A phenylalanine on a helix of peptide chain release factor 1 from Gammaproteobacteria offered an aromatic landmark in the site studied here. Around it lay charged helical surfaces, an acidic loop and a strand available for backbone pairing.

The target sequence, which may be one domain of the protein, was: MKESIIVKLESLKERYEELEALLGDASVISDQDKFRAYSKEYAQLEDVVKCFHRWTQLNSNIEEAEMLLDDPEMKEMAQMEIEESKAEIEEVEQQLQILLLPKDPNDEYNCYLEIRAGTGGDEAGILQAIYSGCIVAMPRVNVGVSRF

The starting design, a minibinder of 94 residues, was: SRIRLDVKRVRPPGREEDLLIIILRLDSSSEEAARKVARFISELARNIPPGLTLQVFIDKTASGGLEVYIPIYLPPELVDEVRRIARRIAREIN

The two are predicted to dock like this:
């Protein structure tokens, strides 16, 4: 995998760790726009970061197995682990390429709902809010939902 | 159009509560898709422990689908229950 891609993945991992901390920050929690943006970004990055961690682990496993190639007792097992790890690395790298494709369309049509747990029978009101707020192509709206 | 469910767990350092992010993705924004989202939200609100407030963010994507984000702060001991409830509801709607 190219070094420029590895540097990008390391930067995304750093951002992911930053977002984890931001999602615990009181000033973010109370700011609906930041909370929405950071929650979305964290969710998008988690798949990338987990996949990158697996890639790193597989490369480490290969390096360790390569040290065993000079041991006649361990050589065949080490060769098998290297072959298996290289096959999985190919799959992981393909997945990383897909995950790194741009996923940030400008979301001009969005809405917000606030609903208390323990309620029922609100489905029709929620549907109307979604349809008028998100689907009828209205720019970003805050939509209240009736009492729970 | 099917609901594709994902559930992410965030453990912010220094906090007692975890953040659970429930994510719905649908490939269309038809009336049928909106009804499925509304039903999911309604069933989730009815079935999770009372006293939690659901913040629901709904985006219409450039490809014409819907993405729904439902972040919930909750005690760590409730995370598995809420995850199971969300998965059951998505299965029943699909």
């Amino acid at each position: 995998m190219k070094e420029s891609i590895i540097v990008k993945l390391e930067s995304l991992k750093e951002r992911y760790e930053e977002l984890e901390a931001l999602l615990g920050d009181a000033s973010v929690i109370s700011d609906q726009d930041k909370f929405r943006a950071y929650s979305k970004e964290y969710a998008q990055l988690e798949d990338v970061v987990k996949c990158f961690h697996r890639w790193t682990q597989l490369n480490s496993n290969i390096e360790e197995a390569e040290m065993l190639l000079d041991d006649p007792e361990m050589k065949e097992m080490a060769q098998m682990e290297i072959e298996e790890s290289k096959a999985e690395i190919e799959e992981v790298e393909q997945q990383l390429q897909i995950l790194l494709l741009p996923k940030d369309p400008n979301d001009e049509y969005n809405c917000y709902l606030e609903i208390r747990a323990g309620t029922g029978g609100d489905e029709a009101g929620i549907l109307q809010a979604i349809y008028s707020g998100c689907i009828v192509a209205m720019p970003r709206v805050n939509v209240g939902v009736s009492r729970f | 159009s099917r609901i594709r469910l994902d559930v992410k767990r965030v453990r912010p350092p220094g906090r007692e509560e975890d953040l659970l992010i429930i994510i719905l993705r649908l490939d269309s924004s038809s009336e049928e898709a909106a009804r499925k989202v509304a039903r999911f939200i309604s069933e989730l609100a009815r079935n999770i422990p009372p006293g939690l407030t659901l913040q629901v963010f709904i985006d219409k994507t450039a490809s014409g689908g819907l993405e729904v984000y439902i972040p919930i702060y909750l005690p760590p001991e409730l995370v598995d229950e809420v995850r199971r409830i969300a998965r059951r509801i998505a299965r029943e709607i699909n």

In the starting complex, binder residues L19, Q55, F57, P71 and Y73 surrounded that phenylalanine, F35. The binder's third strand paired with the target backbone from C111 to A117, while its first helix lay against target E123, I126, L127 and I130. Each candidate was made from the best design so far, termed the template. All structures and outcomes were computational predictions, not measurements, and real binding may differ.

The first candidate combined A34->V and R46->N in the binder's first helix and was level with the template by the score. Alanine had only grazed the target's hydrophobic helix, whereas valine rested against L127, I130 and Y131. Further along, asparagine kept little of the contact that arginine had made with target G120. A gain and a loss may have cancelled, or both may have been unimportant. The starting design remained the template.

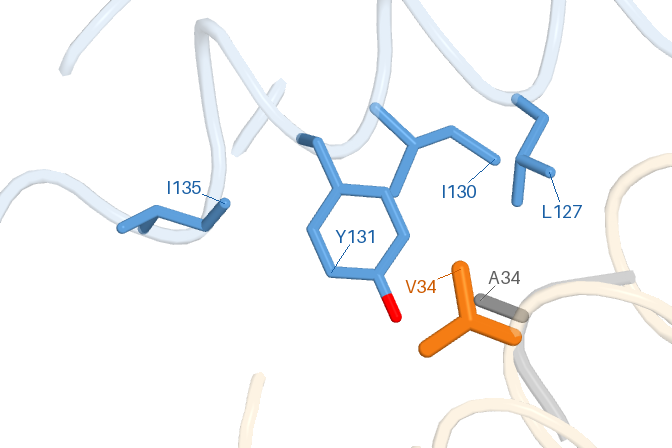
Binder A34->V beside target L127, I130, Y131 and I135, with the old side chain in gray, the new one in orange and target residues in blue. Here and below, any dashes link polar atoms that lie close in one sampled model; a bond that most other predictions lack is treated as absent in the text.

Pairing R15->K with A34->V was computed to be favorable. Valine again met target L127, I130 and Y131, while lysine, in a binder loop, kept both the charge of arginine and its contact with target G24. Covering more nonpolar surface with valine was a plausible benefit, but the same packing had brought no net gain in the preceding candidate, so neither substitution could take sole credit. Both were carried forward in the new template.

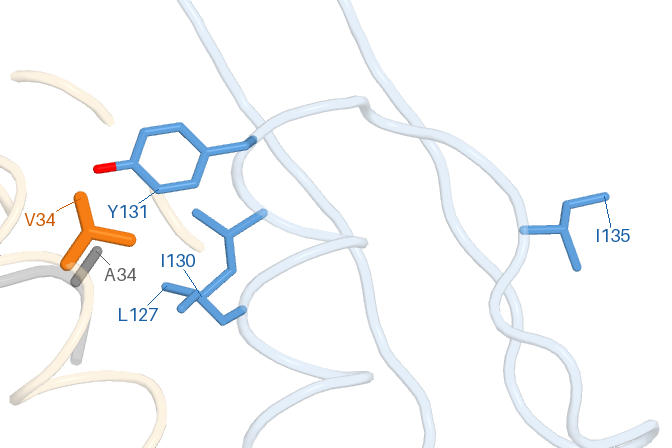
Binder A34->V among target L127, I130, Y131 and I135.

A candidate bearing A45->I and G51->N was predicted to bind about as tightly as the template. Isoleucine in the first helix added contacts with target I115 and G121, although binder L54 lost its packing against target A117. Positions 45 and 51 kept their hydrogen bonds to target G118 and A117, respectively. Because these joined backbone to backbone, they could probably tolerate different side chains. Neither substitution was retained.

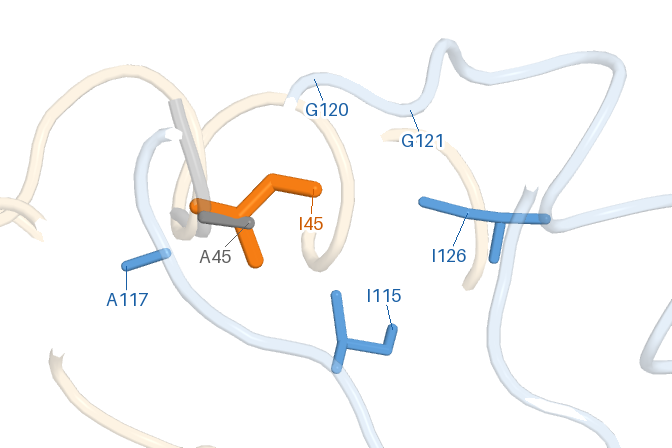
Binder A45->I near target I115, A117, G121 and I126.

With I21->S and I48->V, the design was far inferior by the score and was discarded. Isoleucine in the second strand had leaned on target S39, but serine found no stable partner, and the shorter valine at loop position 48 hardly reached target A117. The binder also shifted, losing the salt bridge from its K8 to target D47. Trimming two hydrophobic side chains may have removed support for the original placement, though their separate effects were unresolved.

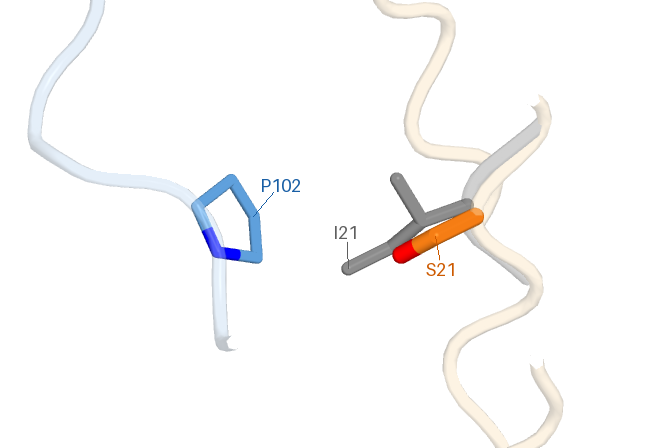
Binder I21->S, with the old binder laid onto the new pose and target P102 drawn.

The substitutions V34->L and A45->S were computed to be neutral and were not kept. Leucine in the first helix touched target Y131 and I135, giving up valine's packing against L127 and I130, so the larger side chain appeared simply to trade one hydrophobic patch for another. Serine preserved the backbone hydrogen bond to target G118, as isoleucine had.

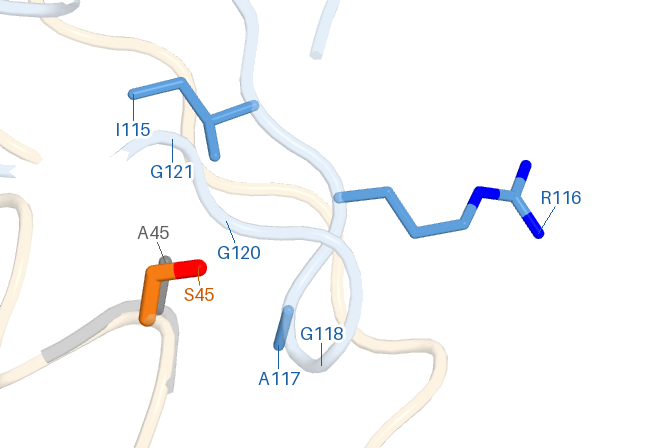
Binder A45->S alongside target I115, A117, G118 and G121.

Introducing L19->Y and Y73->K gave a candidate predicted to bind much more weakly, and the template stood. Y73, in the fourth strand, had covered target I29 and F35 and formed a hydrogen bond to the backbone of L23; lysine made no lasting contact. In the second strand, the new tyrosine still met target F35 but exchanged L23 for I29. A flexible, charged side chain was probably a poor fit for this nonpolar patch, although the bulkier residue at position 19 could also have contributed.

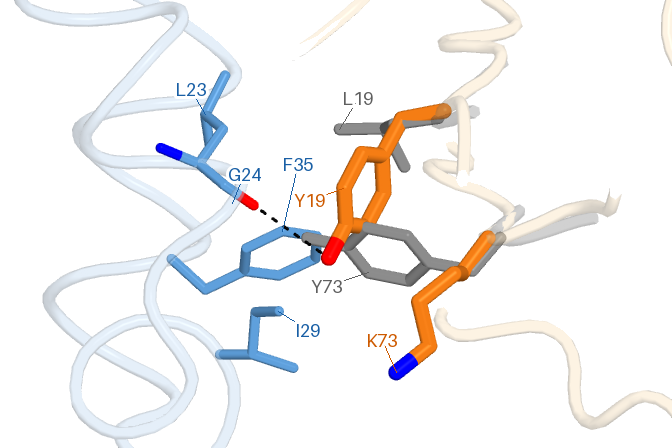
Binder L19->Y and Y73->K around target L23, G24, I29 and F35.

The combination of V34->A and P71->F was computed to be unfavorable and was set aside. Returning to alanine loosened the first helix's contact with target L127, I130 and Y131. Phenylalanine in the fourth strand kept proline's contact with target F35 and added S39. The result was consistent with a benefit from valine at position 34, but replacing a conformationally restricted proline may have carried its own cost.

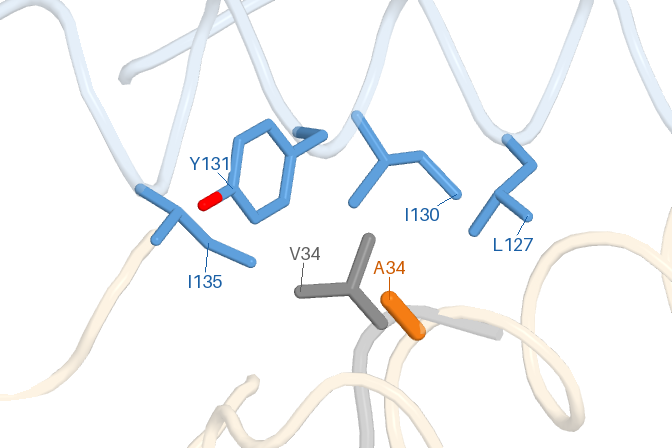
Binder V34->A facing target L127, I130, Y131 and I135.

The single substitution D59->P was far inferior by the score and was rejected. Aspartate in the third strand had formed salt bridges with target R36 and K40. With proline, the binder could not be placed reliably, so no new contacts could be interpreted. Proline lacks both the negative charge and a backbone amide hydrogen, and it fits poorly within strands; lost charge pairing and a distorted backbone were both plausible causes.

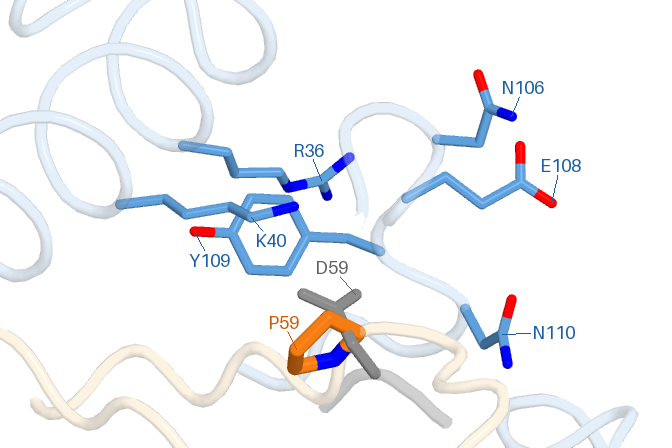
Binder D59->P near target R36, K40, N106 and E108.

On its own, R39->H left the predicted binding essentially unchanged. Histidine in the first helix lay against target E123, as arginine had, and added a hydrogen bond to it. Such a bond may yield little when both partners can otherwise interact with water. The template kept its arginine.

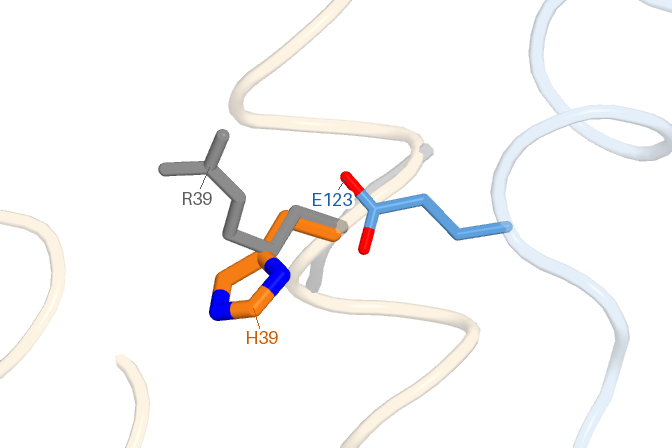
Binder R39->H next to target E123.

Together, R39->M and D59->G were computed to be strongly unfavorable, and neither was adopted. Methionine maintained the contact with target E123, but glycine lost the salt bridges to R36 and K40 and only brushed target E108 and Y109. Given the proline result, position 59 was the likelier source of the penalty, through lost charge or a more flexible strand, although methionine was not tested alone.

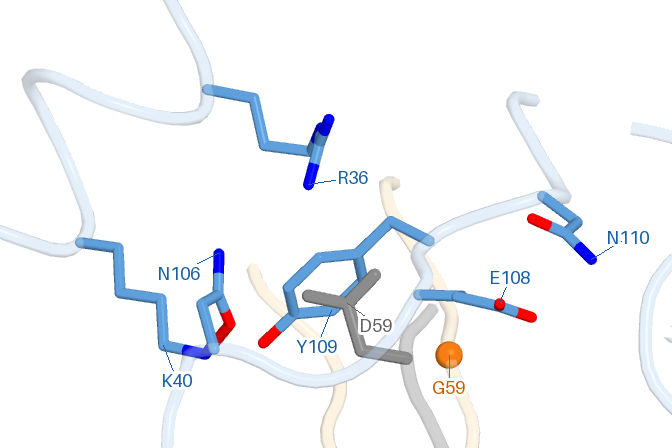
Binder D59->G with target R36, K40, E108 and Y109.

The candidate carrying V56->L and Y73->L was comparable to the template by the score and did not replace it. Leucine in the third strand preserved the backbone pairing with target L113 and extended its packing to I115. At position 73, leucine still touched target I29 but gave up F35 and the hydrogen bond to L23. Tyrosine was thus dispensable in this setting, and the contrast with the lysine candidate suggested that a nonpolar contact might suffice.

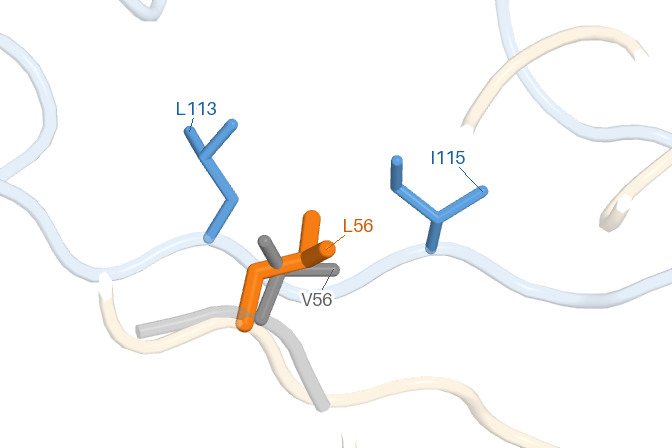
Binder V56->L against target L113 and I115.

When V56->F accompanied K60->V, the design was predicted to bind more weakly and was dropped. Both lay in the third strand. Phenylalanine reached target L113 and I115, and valine gained a backbone hydrogen bond to target Y109, which lysine had scarcely touched. However, binder G51 and L54 lost their contacts with target A117. The local gains may have come at the expense of fit further along the strand, though the contacts did not settle the cause.

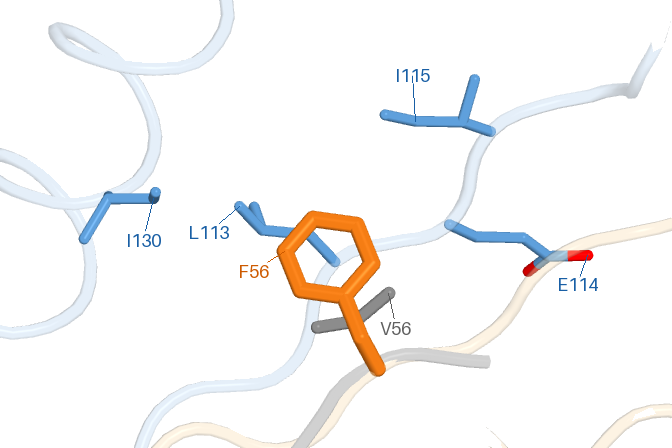
Binder V56->F among target L113, E114, I115 and I130.

Another pair in the third strand, I58->F and K60->R, was superior by the score. Phenylalanine retained isoleucine's contact with target I130 and also packed against Y109, C111 and L113. Its backbone pairing moved from target C111 to Y109, and it gained a backbone hydrogen bond to R36. Arginine, in place of the loosely engaged lysine, rested on and hydrogen-bonded to target Y109 while its backbone paired with D107. Fuller hydrophobic packing and a closer fit to the acidic loop may both have helped. The pair entered the template together.

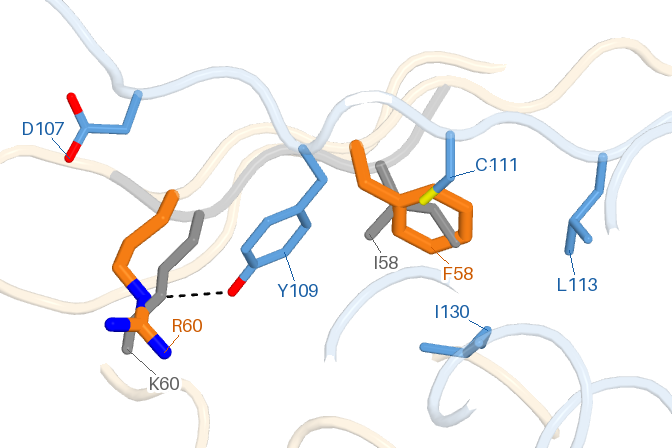
Binder I58->F and K60->R with target D107, Y109, C111, L113 and I130.

The loop substitution S29->M was computed to be unfavorable and was not retained. Serine had lain at the fringe of target Y109, whereas methionine reached I135. Elsewhere, some contacts appeared, but others were lost, including a backbone hydrogen bond from binder R9 to target Y42. These scattered changes offered no clear explanation, though an added hydrophobic contact was evidently not enough to improve the design.

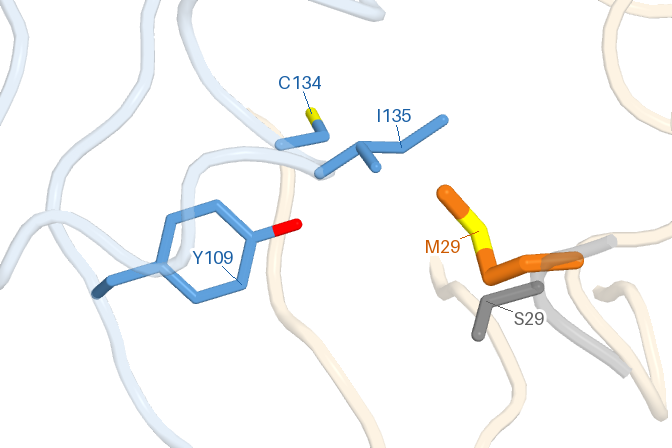
Binder S29->M near target Y109, C134 and I135.

A candidate with D59->Q and T61->H was predicted to bind far more weakly, leaving the template unchanged. Glutamine formed a hydrogen bond to target K40 but could not reproduce the salt bridges to R36 and K40. Position 61, further along the third strand, remained peripheral with either side chain. Since glutamine is readily accommodated in strands, this result strengthened the inference that lost negative charge was the common defect of the replacements at position 59.

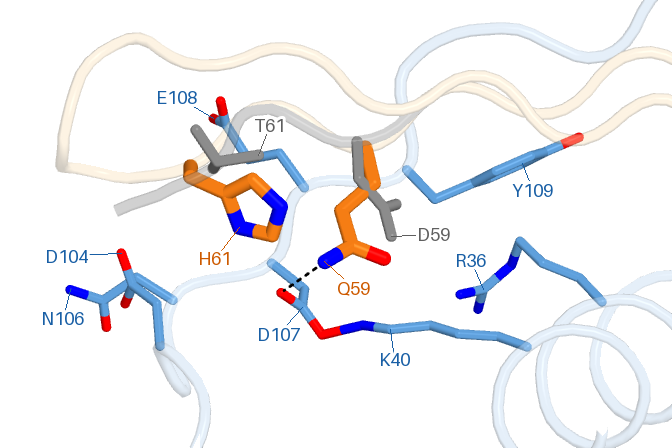
Binder D59->Q and T61->H beside target R36, K40, D104, N106 and D107.

Tested alone, V56->L was computed to be neutral, and valine was kept. Leucine maintained the backbone pairing and packing with target L113, while binder F58 lost its contact with that residue. The two binder side chains projected from the same face of the strand and may have competed for the same surface.

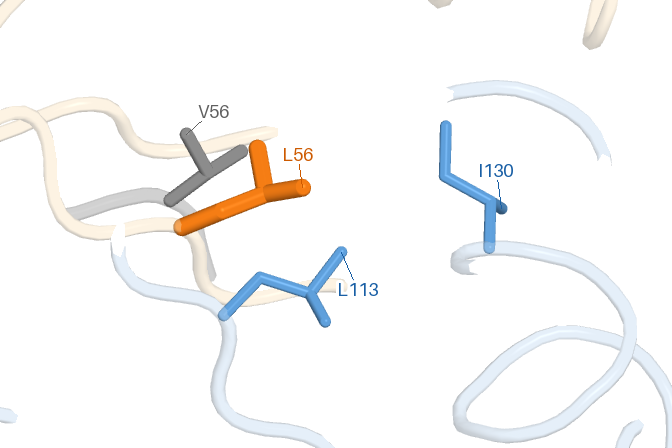
Binder V56->L with target L113 and I130.

Combining R39->E with Y69->R produced a candidate far inferior by the score, which was discarded. In the template, R39 in the first helix had adjoined target E123, and Y69 in the fourth strand had lain against target K40. No dependable arrangement was predicted for the new complex. Each substitution would have brought like charges together in the old one, making repulsion a reasonable but unconfirmed explanation.

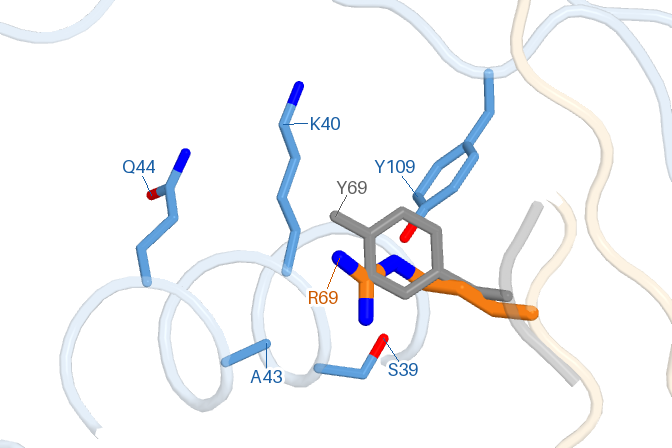
Binder Y69->R near target S39, K40, A43 and Q44.

The substitution Q55->R gave a candidate predicted to bind more tightly, which became the template. Arginine in the third strand preserved glutamine's packing against target F35 and added a hydrogen bond to the backbone of I29; binder D59 also gained one to target N106. Arginine's length probably allowed its aliphatic portion to remain against the ring while its guanidinium group reached a backbone carbonyl.

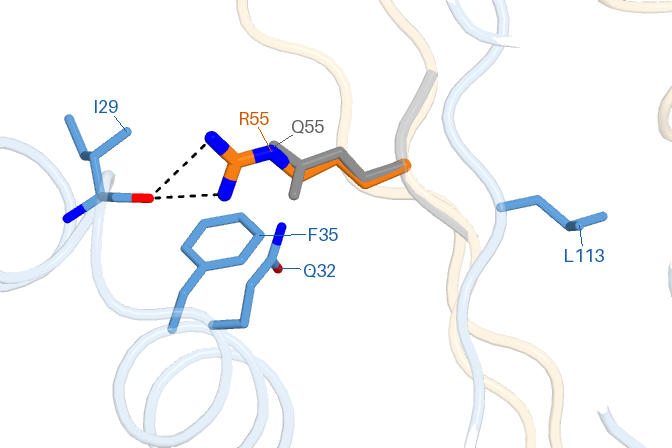
Binder Q55->R among target I29, Q32, F35 and L113.

This candidate was the best overall and was far superior to the starting design by the score, with a confidently predicted interface. It carried R15->K, A34->V, Q55->R, I58->F and K60->R.

Its sequence was: SRIRLDVKRVRPPGKEEDLLIIILRLDSSSEEAVRKVARFISELARNIPPGLTLRVFFDRTASGGLEVYIPIYLPPELVDEVRRIARRIAREIN

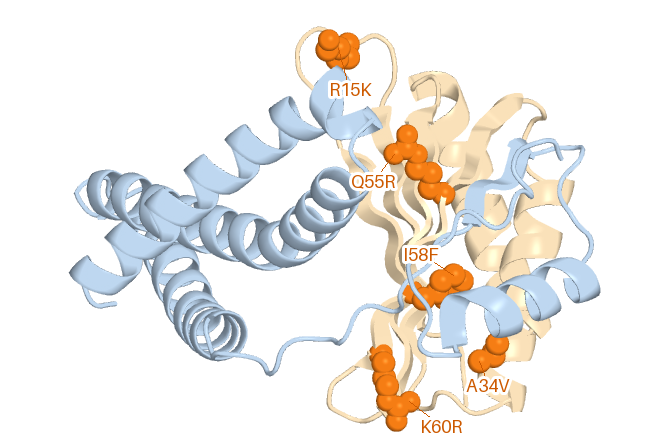
The whole final complex, with the target in pale blue, the binder in pale orange and side chains that differ from the start as orange spheres.

Overall, the predictions favored a binder whose third strand paired with the target backbone between D107 and A117 while its side chains engaged the neighboring helices. The clearest preference was for aspartate at binder position 59, facing target R36 and K40. Along that strand, they also favored arginine at 55, spanning target F35 and the I29 backbone, and phenylalanine at 58 together with arginine at 60, around target Y109. Valine or leucine sufficed at 56.

Away from this strand, the favored designs kept nonpolar contacts: valine, with leucine apparently tolerated, at binder position 34 near target Y131; leucine at 19 and tyrosine or leucine at 73 on the patch formed by target L23, I29 and F35; and isoleucines at 21 and 48. Much of this evidence came from paired substitutions. With that qualification, the predictions argued against removing the charge at 59, shortening those isoleucines, putting lysine at 73, or placing like charges opposite target E123 and K40. Extra bulk or an additional contact did not reliably improve predicted binding.